# Reading a minibinder interface on a bacterial pyrophosphokinase

The starting design is a 94-residue minibinder that rests its first and third helices against 2-amino-4-hydroxy-6-hydroxymethyldihydropteridine pyrophosphokinase, a folate-pathway enzyme from Gammaproteobacteria.

Target sequence: MTRAYVSIGSNIEPARHVRHAVAALRERFDPLAISPVYETPAVGFDGDNFYNLVVGFDTELPPERLTEIFHAIEAEAGRRRGGKRFSARTLDIDLLTWGDTVRESPPPALPRGEILKYAFVLKPLADLAPAAVHPTAGRTYAELWHGFTGDGGLQRRDLALEG

Starting binder: MIKAKIDFLFELMLDMDERQKTVAIYKLEKMAEKMEDEDYKDHLLERILRFKRYNKVKGEEMTEEEVEKYLPERFKEVVKEIEEEEKKEAKKKR

Modelled complex:
């Protein structure tokens, strides 16, 4: 059993797609720990604001199998086939950490670099696992959040995710 | 897996400066234009759009010499791997 943390994000019908992602993950991974949901402004094009959250669960699956599951959930939510239609990014599900594994290769790279770069990843992770230690930074997520510059315009959202 | 290697490119881009990020996006948009597998192409395009939401990237026309000059070697290696693997897989699907 290995502890995994996973980010979930959406800016297209974000409440519906976040609920979909959480429900799909809960079917496979129980118990599922769920962070607060945060909202940030969309940048650069029309769309709803982003909703972001982190979930955590214990698993026997390796990172590669988790990534396949996440891609399948994303595809179900926002399936697009060829042609000129851009995939509206309806749902992003990304593996953040898998235990203490540190690797650049083979993909996925772990821990995910976005943890240290984006408030919308770090804040929900720190809420969920404040005492957990980032595998390469060697600091807890609470400590990393305390030292983080800027809050990215995050606003907490009350969203019912009780399945 | 090609999708996982695409994801890794965006990990490498997190540490790039503003000019390098612009050059990388230009290179990746060119790669997407040449991709034959629609699923891989859609995945790459989705990652490009996600990146642009959180990083200011200017649309600029560039020469291949400018692109090669500014891109880190590790990034270029992974791009080459993706291109070779996608070409090989597309050939098998004919």
């Amino acid at each position: 059993m290995t502890r995994a943390y996973v980010s979930i994000g959406s800016n297209i019908e974000p409440a519906r797609h976040v609920r979909h992602a959480v429900a799909a993950l809960r079917e496979r991974f129980d118990p599922l720990a769920i962070s607060p949901v945060y909202e940030t402004p969309a940048v650069g094009f029309d769309g709803d604001n982003f909703y972001n959250l982190v979930v955590g669960f214990d698993t026997e699956l390796p990172p590669e199998r988790l990534t396949e599951i996440f891609h399948a959930i994303e595809a179900e939510a926002g399936r697009r086939r060829g042609g000129k239609r851009f995939s509206a990014r309806t749902l992003d599900i990304d593996l953040l950490t898998w235990g203490d594994t540190v690797r650049e290769s083979p993909p996925p790279a772990l821990p995910r670099g976005e943890i240290l770069k984006y408030a919308f990843v770090l804040k929900p992770l720190a809420d969920l696992a404040p005492a957990a230690v980032h595998p390469t930074a060697g600091r807890t997520y609470a400590e990393l959040w305390h030292g983080f510059t800027g809050d990215g315009g995050l606003q907490r959202r009350d969203l019912a995710l009780e399945g | 897996m090609i999708k996982a290697k695409i994801d890794f490119l965006f990990e490498l881009m997190l540490d790039m400066d503003e000019r390098q990020k612009t050059v990388a996006i230009y290179k990746l948009e060119k790669m997407a234009e040449k991709m034959e597998d629609e699923d891989y192409k859609d995945h790459l395009l989705e990652r490009i759009l996600r990146f642009k939401r959180y990083n200011k990237v200017k649309g600029e026309e560039m020469t291949e010499e400018e692109v090669e000059k500014y891109l880190p070697e590790r990034f270029k290696e992974v791009v080459k791997e993706i291109e070779e693997e996608e070409k090989k897989e597309a050939k098998k699907k004919r």

On binder helix 1, Phe8, Glu11, Leu14 and Asp15 follow the target from Glu104 to Tyr118. On helix 3, Arg50 and Arg53 pair with target Asp92, while the binder's Tyr54 lies against target Phe50, Tyr118 and Phe120.

All structures and binding effects here are computed, and none has been tested experimentally. Each variant is made from, and compared with, the best design so far, called the baseline.

## Along helix 3

Suppose you can afford only variants that improve binding. Does N55L, at the end of helix 3, qualify?

Result: It doesn't; predicted binding goes down. Binder Asn55 hydrogen-bonds to target Tyr118, and with leucine the binder cannot be placed reliably. A leucine side chain cannot make that bond, which may explain the loss.

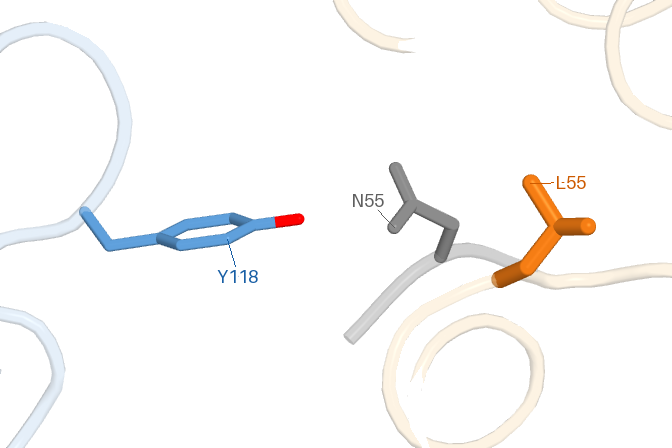
N55L, laid onto the earlier design's pose beside target Tyr118, with the old side chain gray, the new one orange and target residues blue. Dashes in these pictures mark polar contacts in a single prediction; a bond that most other predictions lack is treated as absent in the text.

Is the pair R47D and R50N harmful or helpful to the complex?

Result: Harmful, by prediction. Both binder arginines sit near the like-charged target Arg112, but Arg50 also forms salt bridges with target Asp92, Asp94 and Glu114. The variant has no dependable pose. Losing attraction to this acidic patch probably outweighs any relief from repulsion, though neither mutation is tested alone.

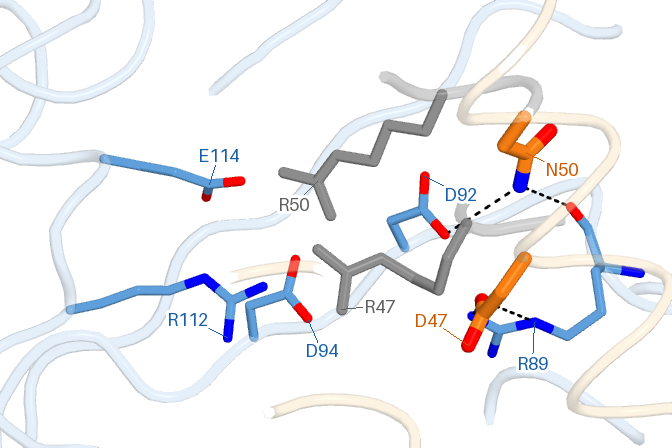
R47D and R50N with target Arg89, Asp92, Asp94, Arg112 and Glu114.

True or false: with L49F in helix 3 and R74Y in helix 5, the binder no longer binds as well as the baseline.

Result: True; it is expected to bind less well. Binder Leu49 has no consistent target contact, and binder Arg74 only grazes target Glu104. The variant's placement is uncertain, and the old contacts do not explain why.

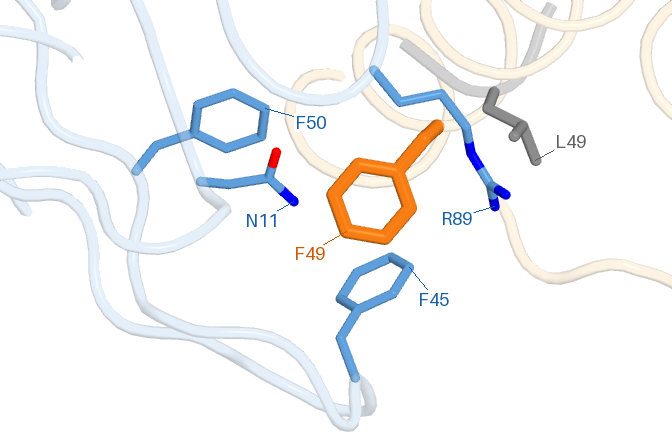
L49F with target Asn11, Phe45, Phe50 and Arg89.

## Near target His71 and Arg89

In which direction does K3N, at the start of helix 1, push binding?

Result: Nowhere; predicted binding stays about level. Binder Lys3 rests against target His71, which the shorter asparagine only brushes. That contact seems to count for little, and the baseline keeps its lysine.

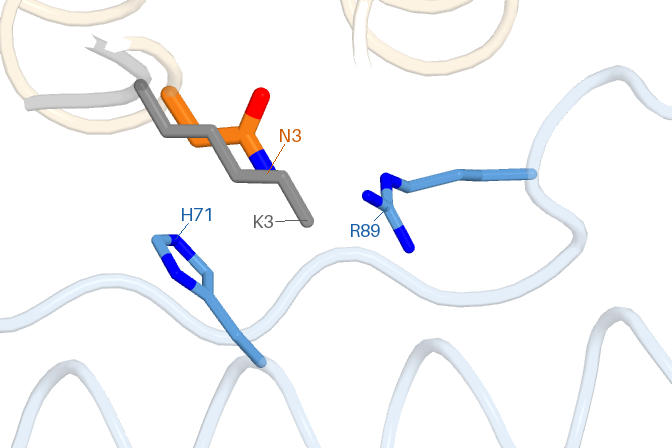
K3N with target His71 and Arg89.

On a budget reserved for improvements, does E46S in helix 3 make the cut?

Result: It does; predicted binding rises sharply, and E46S enters the baseline. Like the glutamate before it, binder Ser46 lies against target Arg89. Elsewhere, binder Asp7 gains a hydrogen bond to target His71 while approaching the like-charged target Asp94. Binder Phe8 replaces Ala4 against target Pro107, and binder Arg47 moves away from target Arg112.

A small, neutral residue may let the binder settle better beside the acidic patch, although the local contact alone does not explain the gain.

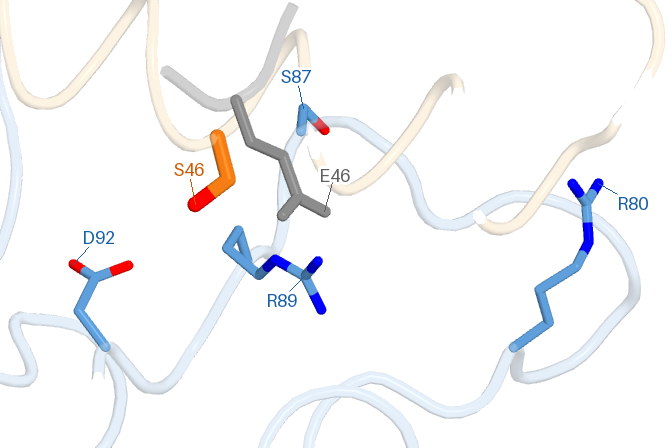
E46S with target Arg80, Ser87, Arg89 and Asp92.

## Charged contacts on both helices

Does E11Q, in helix 1, help or harm the complex?

Result: It harms the modeled complex. Binder Gln11 keeps the contacts with target Ala109 and Arg112 and the hydrogen bond to the backbone of target Gly113. It gains a hydrogen bond to target Glu114 but loses the salt bridge to Arg112, apparently a poor trade.

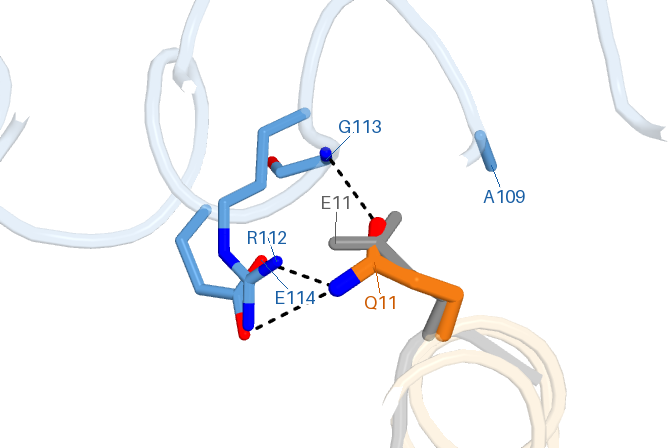
E11Q with target Ala109, Arg112, Gly113 and Glu114.

True or false: K3D leaves the binder with a weaker hold than the baseline.

Result: True; its computed binding is weaker. Binder Asp3 still meets target His71, but binder Arg47 loses salt bridges to target Glu74 and Asp92 and nears target Arg112 again. Binder Leu49 picks up target Phe45. Since asparagine is tolerated at position 3, the added negative charge is a likelier cause than the missing lysine.

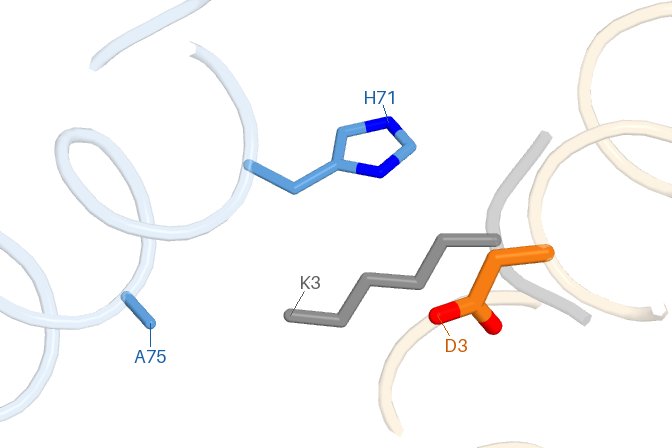
K3D with target His71 and Ala75.

Which way do R47P and K52Q, both in helix 3, move binding?

Result: Steeply downward, in the prediction. In the baseline, binder Arg47 forms salt bridges with target Glu74, Asp92 and Asp94. Proline makes no lasting contact and tends to disrupt helices. Binder Gln52 meets target Phe45, where lysine only skimmed target Val43. Binder Lys58 also reaches Phe45, and binder Arg53 bonds to the backbone of target Asp48. Proline is the natural suspect, but the pair cannot be separated.

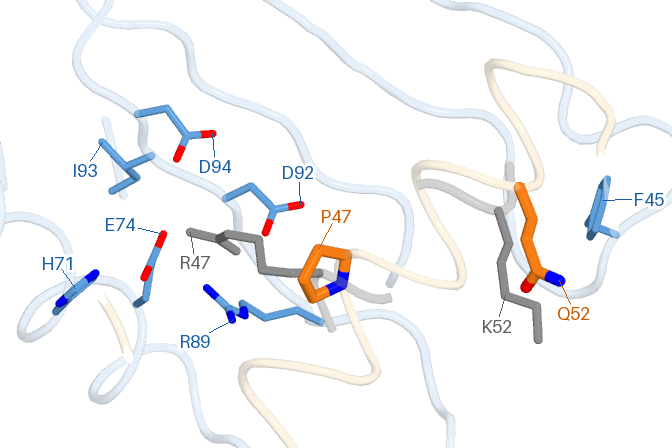
R47P and K52Q with target Phe45, Glu74, Asp92, Asp94 and nearby residues.

## Around the target's aromatic patch

If only improvements are worth paying for, does Y54I in helix 3 qualify?

Result: It qualifies; modeled binding goes up, and Y54I joins E46S in the baseline. Binder Ile54 keeps target Tyr118 and Phe120 but, in this model, gives up tyrosine's contact with target Phe50. Binder Arg50 loses its bridge to target Asp94, and binder Arg47 approaches target Arg112. A compact hydrophobic side chain may fit these rings better, though the contacts offer no clear explanation.

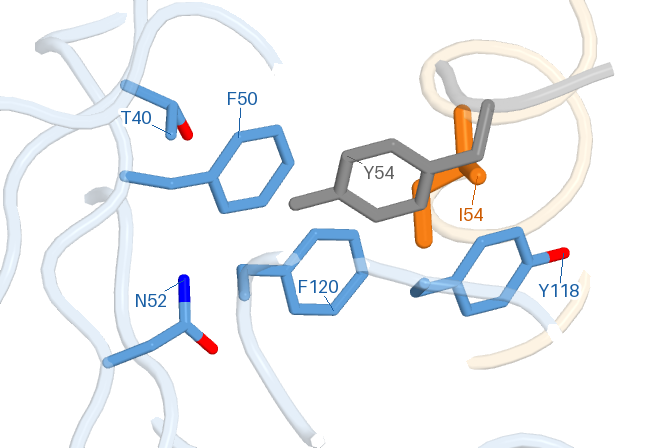
Y54I with target Thr40, Phe50, Asn52, Tyr118 and Phe120.

Are L14E in helix 1 and K52I in helix 3 together harmful or helpful?

Result: Very harmful to predicted binding. Binder Leu14 nestles against target Gly113, Glu114 and Tyr118, its backbone bonding to target Lys117, while binder Lys52 now lies on target Phe45. The variant finds no convincing position on the target. Replacing leucine with an acid beside Glu114 plausibly swaps packing for repulsion, but K52I may contribute too.

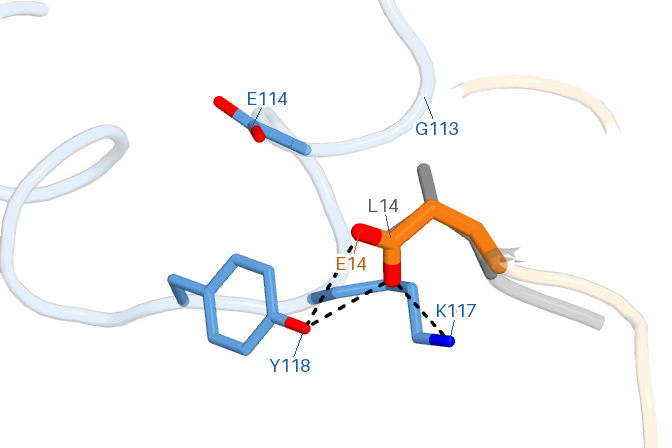
L14E with target Gly113, Glu114, Lys117 and Tyr118.

True or false: with R53A in helix 3 and K56G in the following loop, binding falls short of the baseline.

Result: False; it is predicted to bind better, and both mutations are carried forward. Binder Arg53 contacts target Ala42, Phe45 and Phe50 and bonds to the backbone of target Asp46. Alanine keeps Phe50 and makes a backbone-to-backbone hydrogen bond with target Val43. Binder position 56 only brushes Val43, before and after. Smaller residues may let the backbones approach, though the credit belongs to the pair.

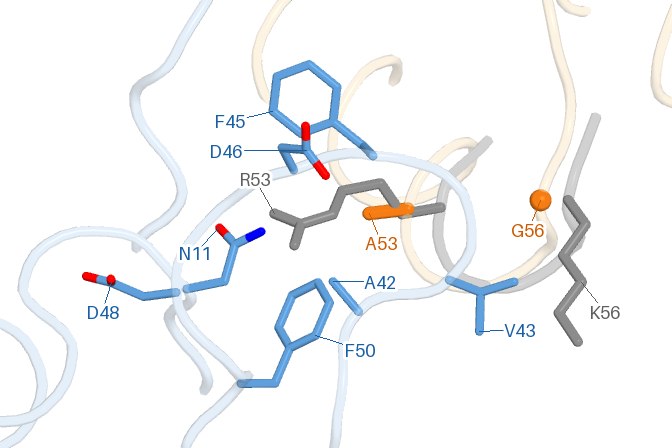
R53A and K56G with target Ala42, Val43, Phe45, Asp46, Phe50 and nearby residues.

## The surrounding target loops

In which direction does L45V, in helix 3, shift binding?

Result: Neither; computed binding stays roughly put. Binder Val45 sits against target Phe86, which leucine scarcely reaches. The added contact brings no clear benefit, so Leu45 stays.

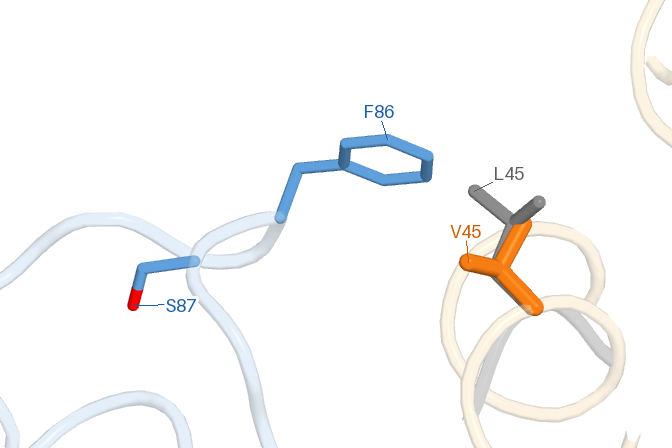
L45V with target Phe86 and Ser87.

With funds only for better binders, would you order F8Y in helix 1?

Result: No; predicted binding is flat. Binder Tyr8 keeps the ring's contacts with target Glu104, Pro107 and Ala109 and adds a hydrogen bond to Glu104. That bond may merely replace bonds to water. The baseline retains Phe8.

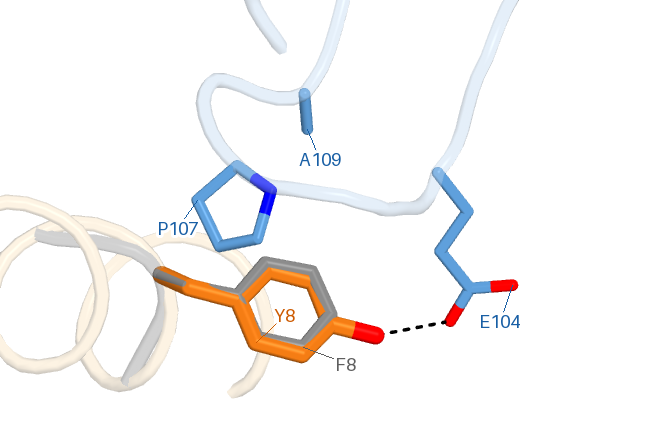
F8Y with target Glu104, Pro107 and Ala109.

Do A4R in helix 1 and H43T in helix 3 help or hurt the complex?

Result: They are predicted to hurt it badly. Binder Ala4 only skims the target, whereas arginine contacts target Glu64, Thr67 and Pro107, bridges to target Glu68 and bonds to the Pro107 backbone. Binder Thr43 loses histidine's faint contacts with target His71 and Glu74, and binder Glu11 leaves target Ala109. These small losses do not readily explain so large a drop, and the new contacts do not prevent it.

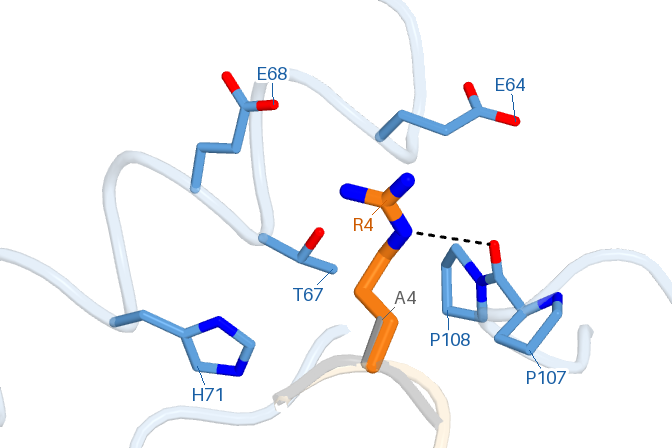
A4R with target Glu64, Thr67, Glu68, His71, Pro107 and Pro108.

True or false: with A53W, the binder no longer matches the baseline.

Result: True; modeled binding is weaker, and Ala53 stays. Binder Trp53 touches target Ala42, Phe45 and Phe50, much as arginine did. However, the backbone bond to target Val43 disappears, and binder Ile54 loses the Phe50 contact it has in this baseline. Both bulky residues lack the Val43 bond, suggesting that size here holds the backbones apart.

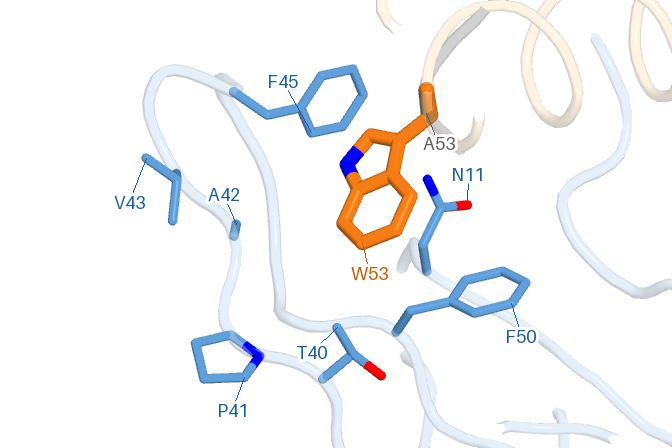
A53W with target Ala42, Val43, Phe45, Phe50 and nearby residues.

## The whole interface

The best design carries E46S, R53A, Y54I and K56G, and is predicted to bind far better than the start.

Final binder: MIKAKIDFLFELMLDMDERQKTVAIYKLEKMAEKMEDEDYKDHLLSRILRFKAINGVKGEEMTEEEVEKYLPERFKEVVKEIEEEEKKEAKKKR

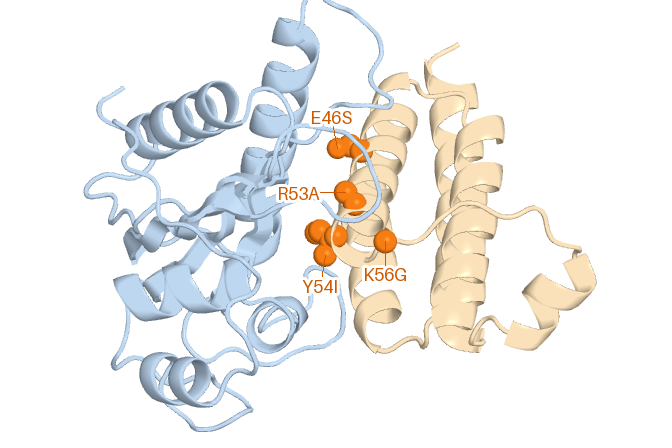
The final complex, with the target pale blue, the binder pale orange and side chains that differ from the start as orange spheres.

On binder helix 3, the predictions favor arginines at 47 and 50 facing target Glu74, Asp92, Asp94 and Glu114, with a small, neutral serine at 46. Farther along, they favor alanine at 53 beside the backbone of target Val43, isoleucine at 54 against the aromatic patch, and asparagine at 55 bonding to target Tyr118. Glycine at 56 is supported only together with Ala53.

On binder helix 1, they favor keeping an aromatic ring at 8, leucine at 14 and glutamate at 11, although the glutamate's salt bridge to target Arg112 is absent from the final model. They disfavor aspartate at 3, tryptophan at 53 and leucine at 55. With less certainty, because these mutations come in pairs, they also argue against aspartate or proline at 47, an acid at 14 and arginine at 4.